# Reading a nanobody interface, swap by swap

The starting design is a nanobody modelled against a DUF2750 domain-containing protein from Ferrimonas.

Target: MINMNTVSDTVKRFVDATFEGRGFWGLTKGDEWVICDSAQFENADVLPLWSSESAAREHCVEEWEEYEVAMIPLEDFFEIWLNELNQDGVLIGCDWQLSLDGEEIDAMELAKLYQA

Starting nanobody: QVKLEESGGGLVQAGGSLRLSCAASGSLILVKSLGWFRQAPGKEREFVADIYLGDGDTYYADSVKGRFTIYRDNYKNTVYLQMNSLKPEDTAVYYCNAEKRSRGREYWGQGTQVTVSS

Computed backbone of the complex, before any changes:
Amino acid sequence: MINMNTVSDTVKRFVDATFEGRGFWGLTKGDEWVICDSAQFENADVLPLWSSESAAREHCVEEWEEYEVAMIPLEDFFEIWLNELNQDGVLIGCDWQLSLDGEEIDAMELAKLYQA
Amino acid sequence: QVKLEESGGGLVQAGGSLRLSCAASGSLILVKSLGWFRQAPGKEREFVADIYLGDGDTYYADSVKGRFTIYRDNYKNTVYLQMNSLKPEDTAVYYCNAEKRSRGREYWGQGTQVTVSS
């Protein structure tokens, strides 16, 4: 669990950018969203999201070449996604680079950062 | 939360056809497939057919291959099961199922009765 007082600069910038842009960008094929295994926790799933369309589109390569970029509006995230992600224990990957090494944060912990 | 509502069940004579509908309301954000299971009295619930939301691939139980067809209306978030050449052994309560990508969790509808008379 990430301590609120030690949230990384990457997550802070992700929060600011997604708030300002009013949404999150993820990868889809049809109606299916990309879900990855957590690098940090055994048996945990991660929903990788990006703060800009162009950042997400850079990941439509190799195994994700056939995927499309789609936006999750900020209100949809809080009204619909958050409850589903929390129930399933799905973490959020925040602006991962092509190495796919990056910040993973609990969805509810991420949500708290939007109320500051 | 996904809510699944089945319809289209009823009484039909052997050799006849029936189309079941499953309307999904709410969000399909973590769902990987929609499908149908059935349960006859005194028997275990068994898989019938499903369709994957990513690539649209379909899969069928051996007992229904060639007779049943599953397909989806993307605009209405509705999945259909076209059942042809029905047999008395197809008599069951048919359940719509949504399987989530994360940890294999599922949603179930309340079921619709299909009765095939000989």

Numbering is sequential along each chain, not by an antibody scheme. All structures and outcomes here are model predictions, and experiments could disagree.

The binder sits on an acidic surface. In CDR1, Ile29 and Leu30 rest against a target helix bearing Trp81, Glu84 and Asp88. The CDR2 backbone hydrogen-bonds to target Asp31 and Glu32, while CDR3 forms salt bridges with target Glu32, Glu84 and Asp88.

Each round swaps binder residues in the parent sequence, meaning the best design so far.

## Round 1

Problem: Where does Leu30→Phe with Leu53→Arg land relative to the parent sequence?

Solution: Below it in predicted binding. Leu30 lies against target Glu84 and Asp88, and Leu53 shares a backbone hydrogen bond with target Asp31. The variant cannot be placed reliably, and either swap could be responsible.

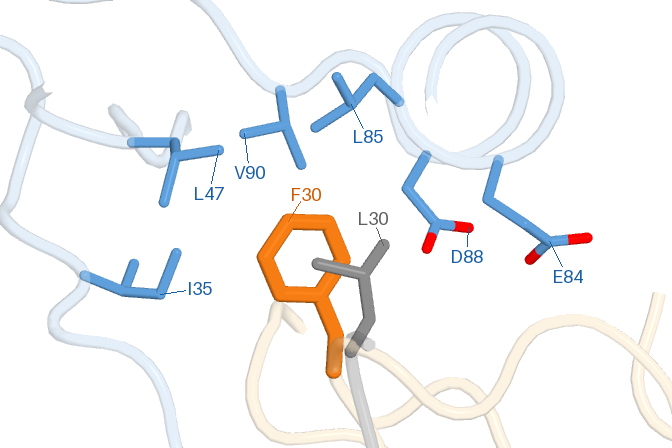
Leu30→Phe near target Glu84, Leu85 and Asp88, with the old side chain gray, the new orange and target residues blue. Each close-up shows one of several predicted models, with close polar atoms joined by dashes; the text follows the consensus of the predictions, so the two can differ.

## Round 2

Problem: Does Tyr52→Asn, in CDR2, gain or lose affinity?

Solution: It gains predicted affinity and is carried forward. Tyrosine has no lasting target contact, and asparagine only grazes target Glu32. The benefit may be indirect: binder Arg101 moves its hydrogen bond from the backbone of target Ile35 to that of Trp33, and binder Arg103 meets target Asp45.

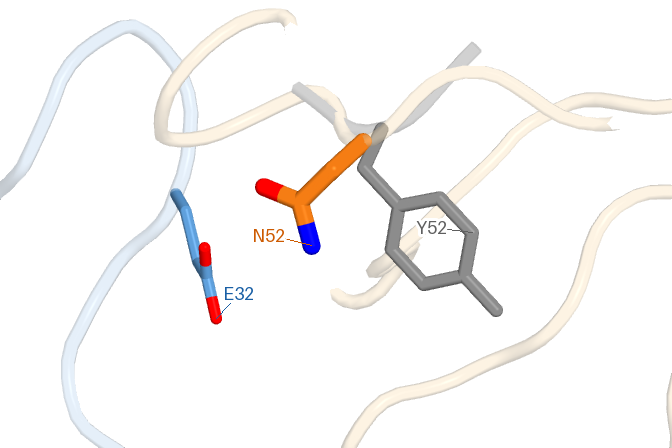
Tyr52→Asn beside target Glu32.

## Round 3

Problem: Does Arg101→Gln, in CDR3, bind more tightly than the parent sequence?

Solution: Yes, far more tightly in the prediction, and it is kept. Glutamine gives up the salt bridge to target Glu32, but retains the hydrogen bond to the target's Trp33 backbone and now nestles against that residue too. Binder Leu30 shifts from acidic neighbours to target Trp33 and Trp81, and binder Ile29 reaches target Ile80. Better hydrophobic burial plausibly outweighs the lost charge pair.

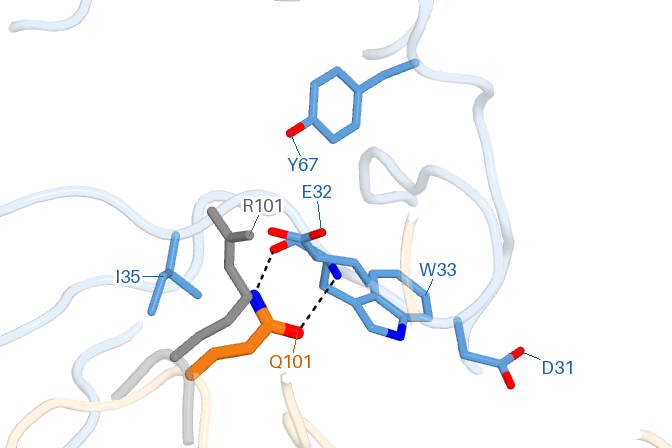
Arg101→Gln among target Glu32, Trp33 and Ile35.

## Round 4

Problem: Does Ser102→His with Arg105→Val, both in CDR3, improve binding?

Solution: No, a regression is predicted. Histidine keeps serine's hydrogen bond to target Asp88 and also touches target Asp45 and Val90. Valine loses arginine's hold on target Gln87 and Asp88, and binder Gln101 leaves target Ile35. Neither swap can be blamed alone.

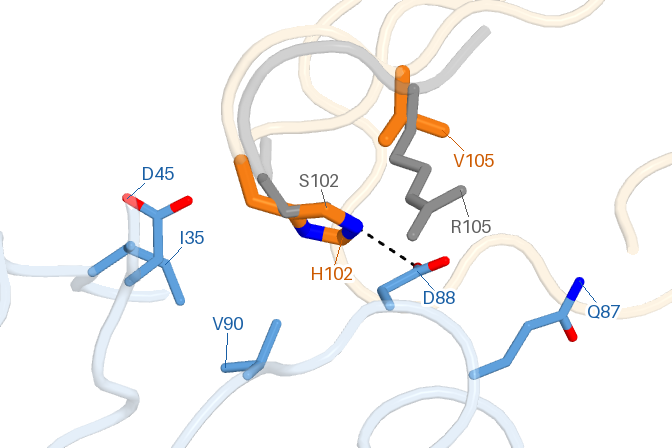
Ser102→His and Arg105→Val near target Asp45, Gln87, Asp88 and Val90.

## Round 5

Problem: Can I order Gly54→Pro, in CDR2, without worrying about losing binding?

Solution: No, predicted binding drops. Glycine skims the target loop from Lys29 to Glu32. Proline presses on target Glu32, but binder Leu53 loses its backbone hydrogen bond to target Asp31, perhaps because the rigid ring distorts CDR2.

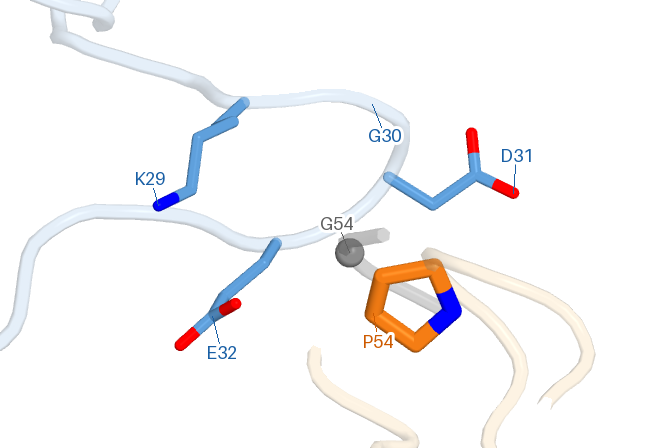
Gly54→Pro beside the target loop from Lys29 to Glu32.

## Round 6

Problem: Where does Ile29→Glu with Leu53→Ile land against the parent sequence?

Solution: Far below it in predicted binding, with no dependable placement. Ile29 normally lies against target Ile80, Trp81 and Glu84, where a negative charge would probably be unwelcome. The swap at 53, which bonds to target Asp31, may also contribute.

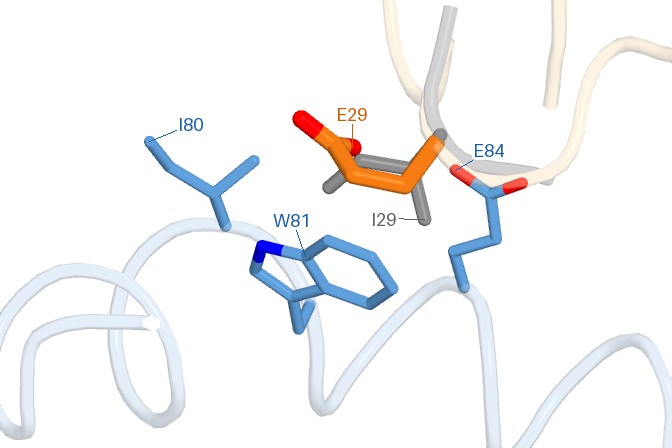
Ile29→Glu near target Ile80, Trp81 and Glu84.

## Round 7

Problem: Does Ser102→His with Arg105→Trp gain or lose affinity?

Solution: It loses predicted affinity. Histidine again reaches target Asp45, Asp88 and Val90, while tryptophan only brushes target Gln87 and Asp88. Binder Gln101 again leaves target Ile35. Histidine, shared with round 4, is a suspect but is not isolated.

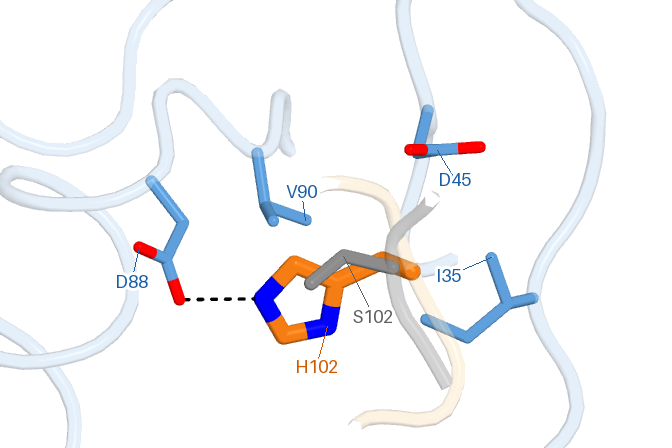
Ser102→His near target Ile35, Asp45, Asp88 and Val90.

## Round 8

Problem: Does Gly54→Asp bind more tightly than the parent sequence?

Solution: No, modelled binding is weaker. Where glycine only skims the target, aspartate pushes against its Lys29 and Glu32. Repulsion from Glu32 may add to the cost of fitting a side chain here.

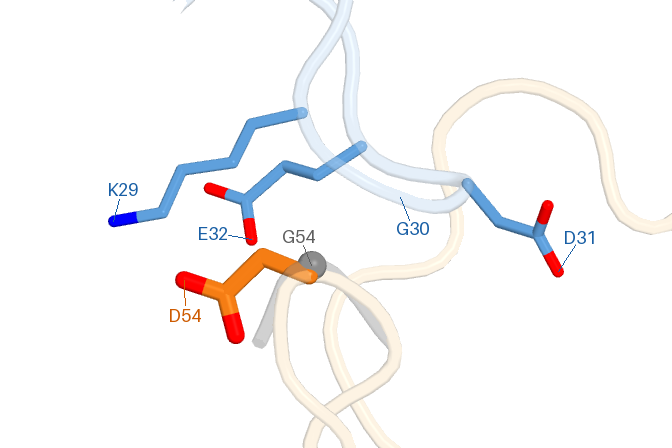
Gly54→Asp near target Lys29 and Glu32.

## Round 9

Problem: Is Gln101→Met with Arg103→Ser, both in CDR3, an improvement?

Solution: No, a large regression is predicted. Methionine still touches target Glu32 and Ile35, but its side chain cannot supply the hydrogen bond to Trp33. Serine keeps a backbone bond to target Asp45 but forfeits arginine's salt bridges to target Asp37 and Asp45. Binder Leu30 also leaves the target's tryptophans. Both swaps may matter.

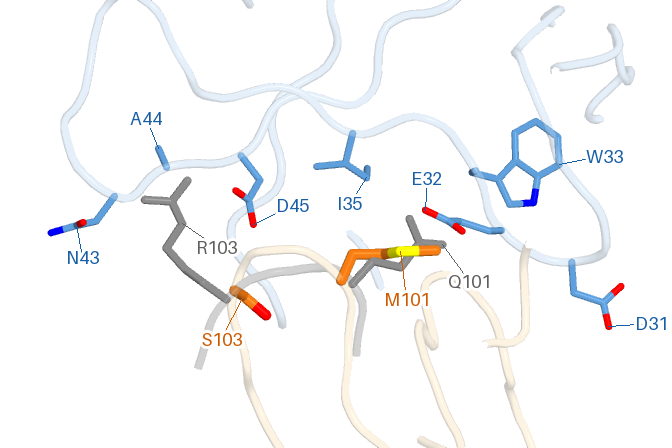
Gln101→Met and Arg103→Ser near target Trp33, Ile35 and Asp45.

## Round 10

Problem: Can I order Gly54→Val without risking binding?

Solution: No, binding is expected to fall sharply. Valine meets target Lys29 and Glu32, as aspartate does, but is uncharged. With proline also scoring below glycine, the likely lesson is that this position needs glycine's smallness or backbone freedom.

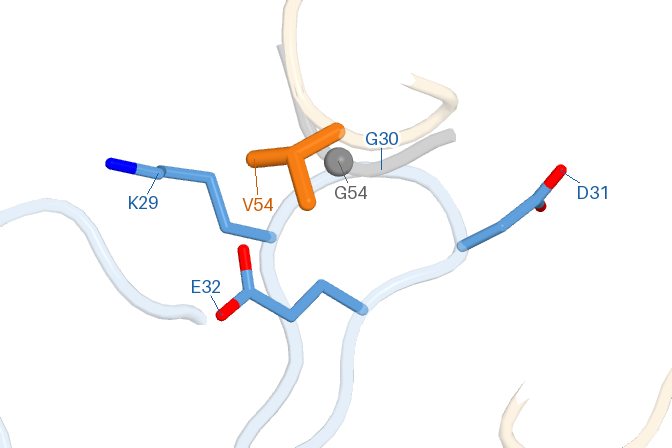
Gly54→Val near target Lys29 and Glu32.

## Round 11

Problem: Where does Arg105→Leu land relative to the parent sequence?

Solution: About on par in predicted binding, so the parent stays. Leucine still leans on target Asp88, although arginine's hydrogen bond to the target's Gln87 backbone goes, as does binder Ser102's to Asp88. These bonds appear dispensable.

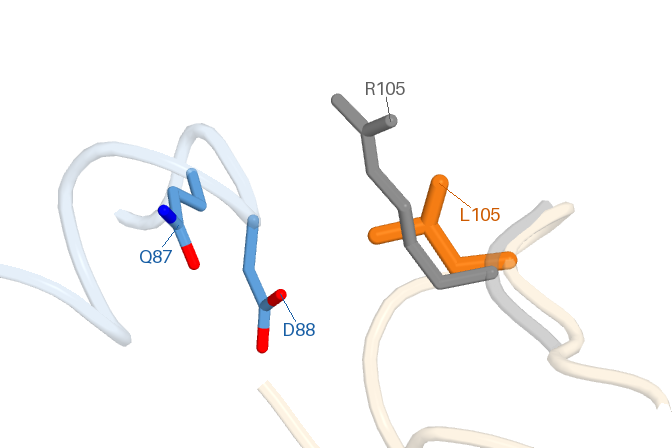
Arg105→Leu beside target Gln87 and Asp88.

## Round 12

Problem: Does Ile29→Thr with Leu30→Ser gain or lose affinity?

Solution: It loses much of its predicted affinity, and the model finds no convincing arrangement. The parent's two CDR1 side chains cover target Trp33, Ile80 and Trp81. Smaller, polar replacements probably leave that greasy patch poorly covered.

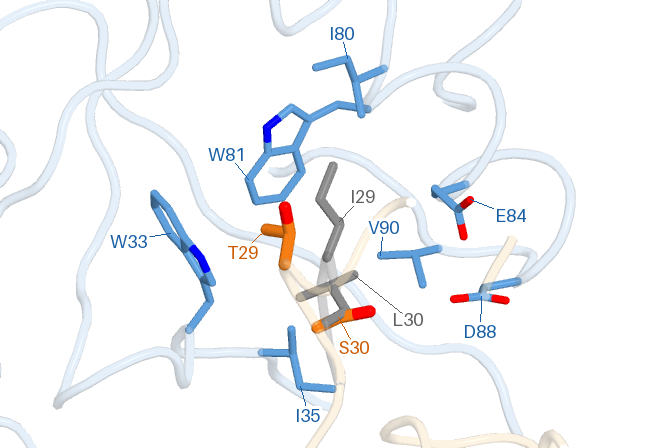
Ile29→Thr and Leu30→Ser, laid onto the parent's pose, near target Trp33, Ile80 and Trp81.

## Round 13

Problem: Does Leu53→Phe with Ser102→Ala bind more tightly than the parent sequence?

Solution: Yes, tighter binding is predicted, and both swaps are kept. Phenylalanine preserves the backbone hydrogen bond to target Asp31 and adds close contact with that residue. Alanine stays against target Asp88 without serine's hydrogen bond, and binder Leu30 gains target Ile35. The credit cannot be divided between the swaps.

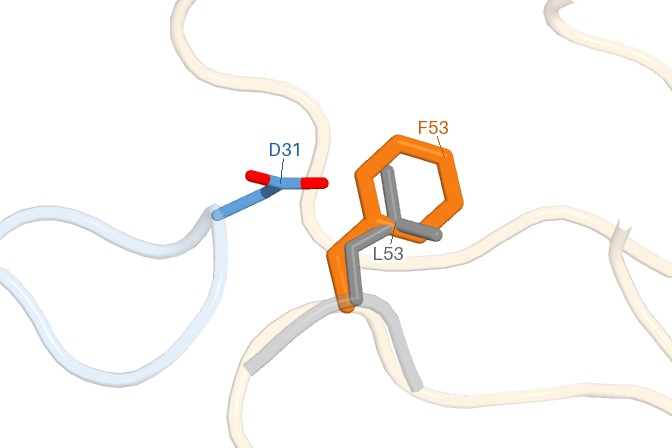
Leu53→Phe beside target Asp31.

## Round 14

Problem: Does Glu106→Asp, in CDR3, improve binding?

Solution: No, the model predicts a regression. Neither side chain holds the target, so any effect is presumably indirect. Binder Ser27 leaves target Glu84 as binder Tyr107 bonds to it, and binder Arg105 releases target Gln87 and Asp88. These shifts offer no clear explanation.

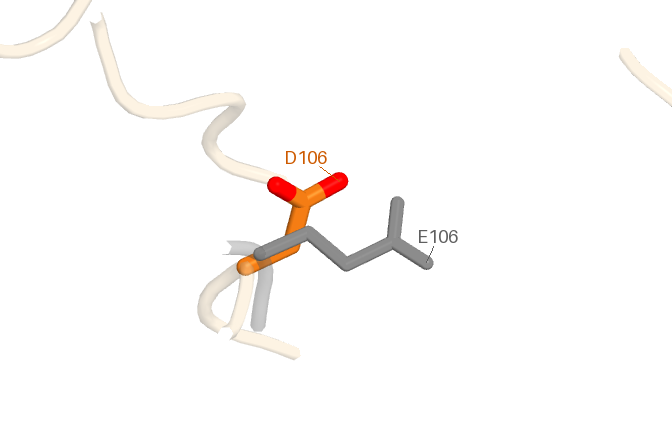
Glu106→Asp, with no target residue close enough to draw.

## Round 15

Problem: Can I order Val31→Thr, in CDR1, without losing binding?

Solution: Yes, predicted binding holds about steady, though the swap is not adopted. Valine grazes target Asp31, and the similarly shaped threonine grazes target Asp31 and Glu32. Such marginal contact probably leaves little to gain or lose.

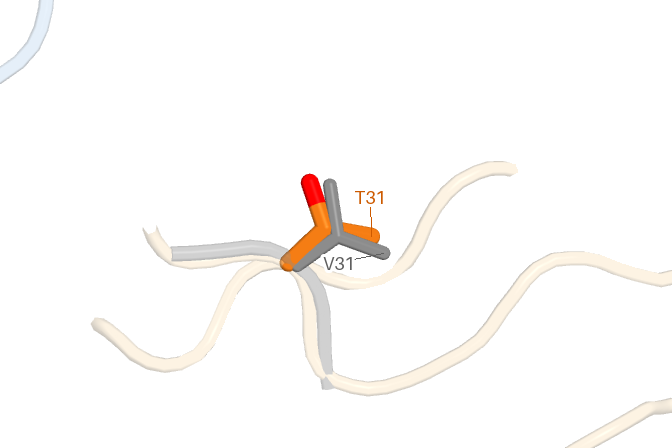
Val31→Thr, with no target residue near enough to show.

## Round 16

Problem: Where does Arg105→Leu land against the current parent sequence, which carries Phe53 and Ala102?

Solution: Roughly level in predicted binding, so arginine stays. Leucine trades the salt bridge to target Asp88 and the hydrogen bond to target Gln87 for simple contact with Asp88. This charge pair may be too exposed to water to contribute much.

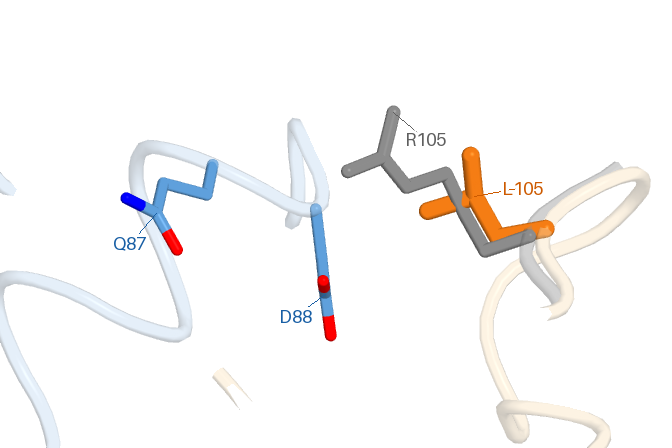
Arg105→Leu next to target Gln87 and Asp88.

## What this target wants

The best design comes from round 13 and carries Tyr52→Asn, Leu53→Phe, Arg101→Gln and Ser102→Ala. It is predicted to bind far better than the start, with a confidently modelled interface.

Final nanobody: QVKLEESGGGLVQAGGSLRLSCAASGSLILVKSLGWFRQAPGKEREFVADINFGDGDTYYADSVKGRFTIYRDNYKNTVYLQMNSLKPEDTAVYYCNAEKQARGREYWGQGTQVTVSS

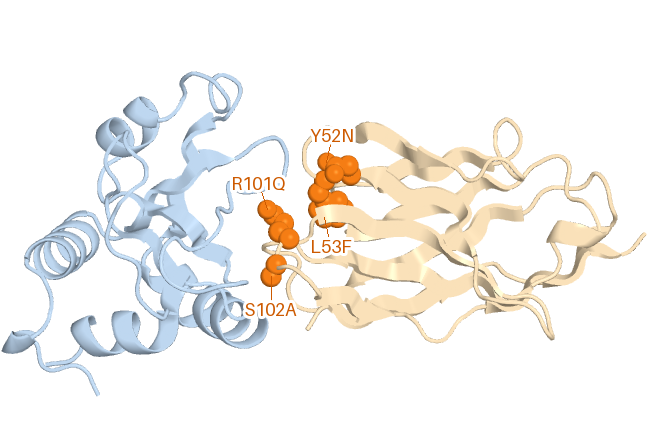
The final complex, with the target pale blue, the binder pale orange and side chains that differ from the start as orange spheres.

The predictions favor hydrophobic side chains at binder positions 29 and 30, covering target Trp33, Ile35, Ile80 and Trp81. At 101 they favor neutral glutamine, hydrogen-bonded to the target's Trp33 backbone. In CDR2 they favor Asn52 and Gly54, with the backbone lying close to target Asp31 and Glu32. Phe53 and a small Ala102 are favored as a pair.

Positive charge appears useful selectively. Binder Arg103 pairs with target Asp37 and Asp45, Lys100 with target Glu84 and Asp88, and framework Arg72 with target Asp31, though none is tested alone. Binder position 105 tolerates leucine, and 31 tolerates threonine.

The predictions argue against replacing Gly54 or shortening Glu106 to aspartate. From paired swaps, they also caution against polar residues at 29 and 30, histidine at 102, and giving up Gln101 and Arg103 together.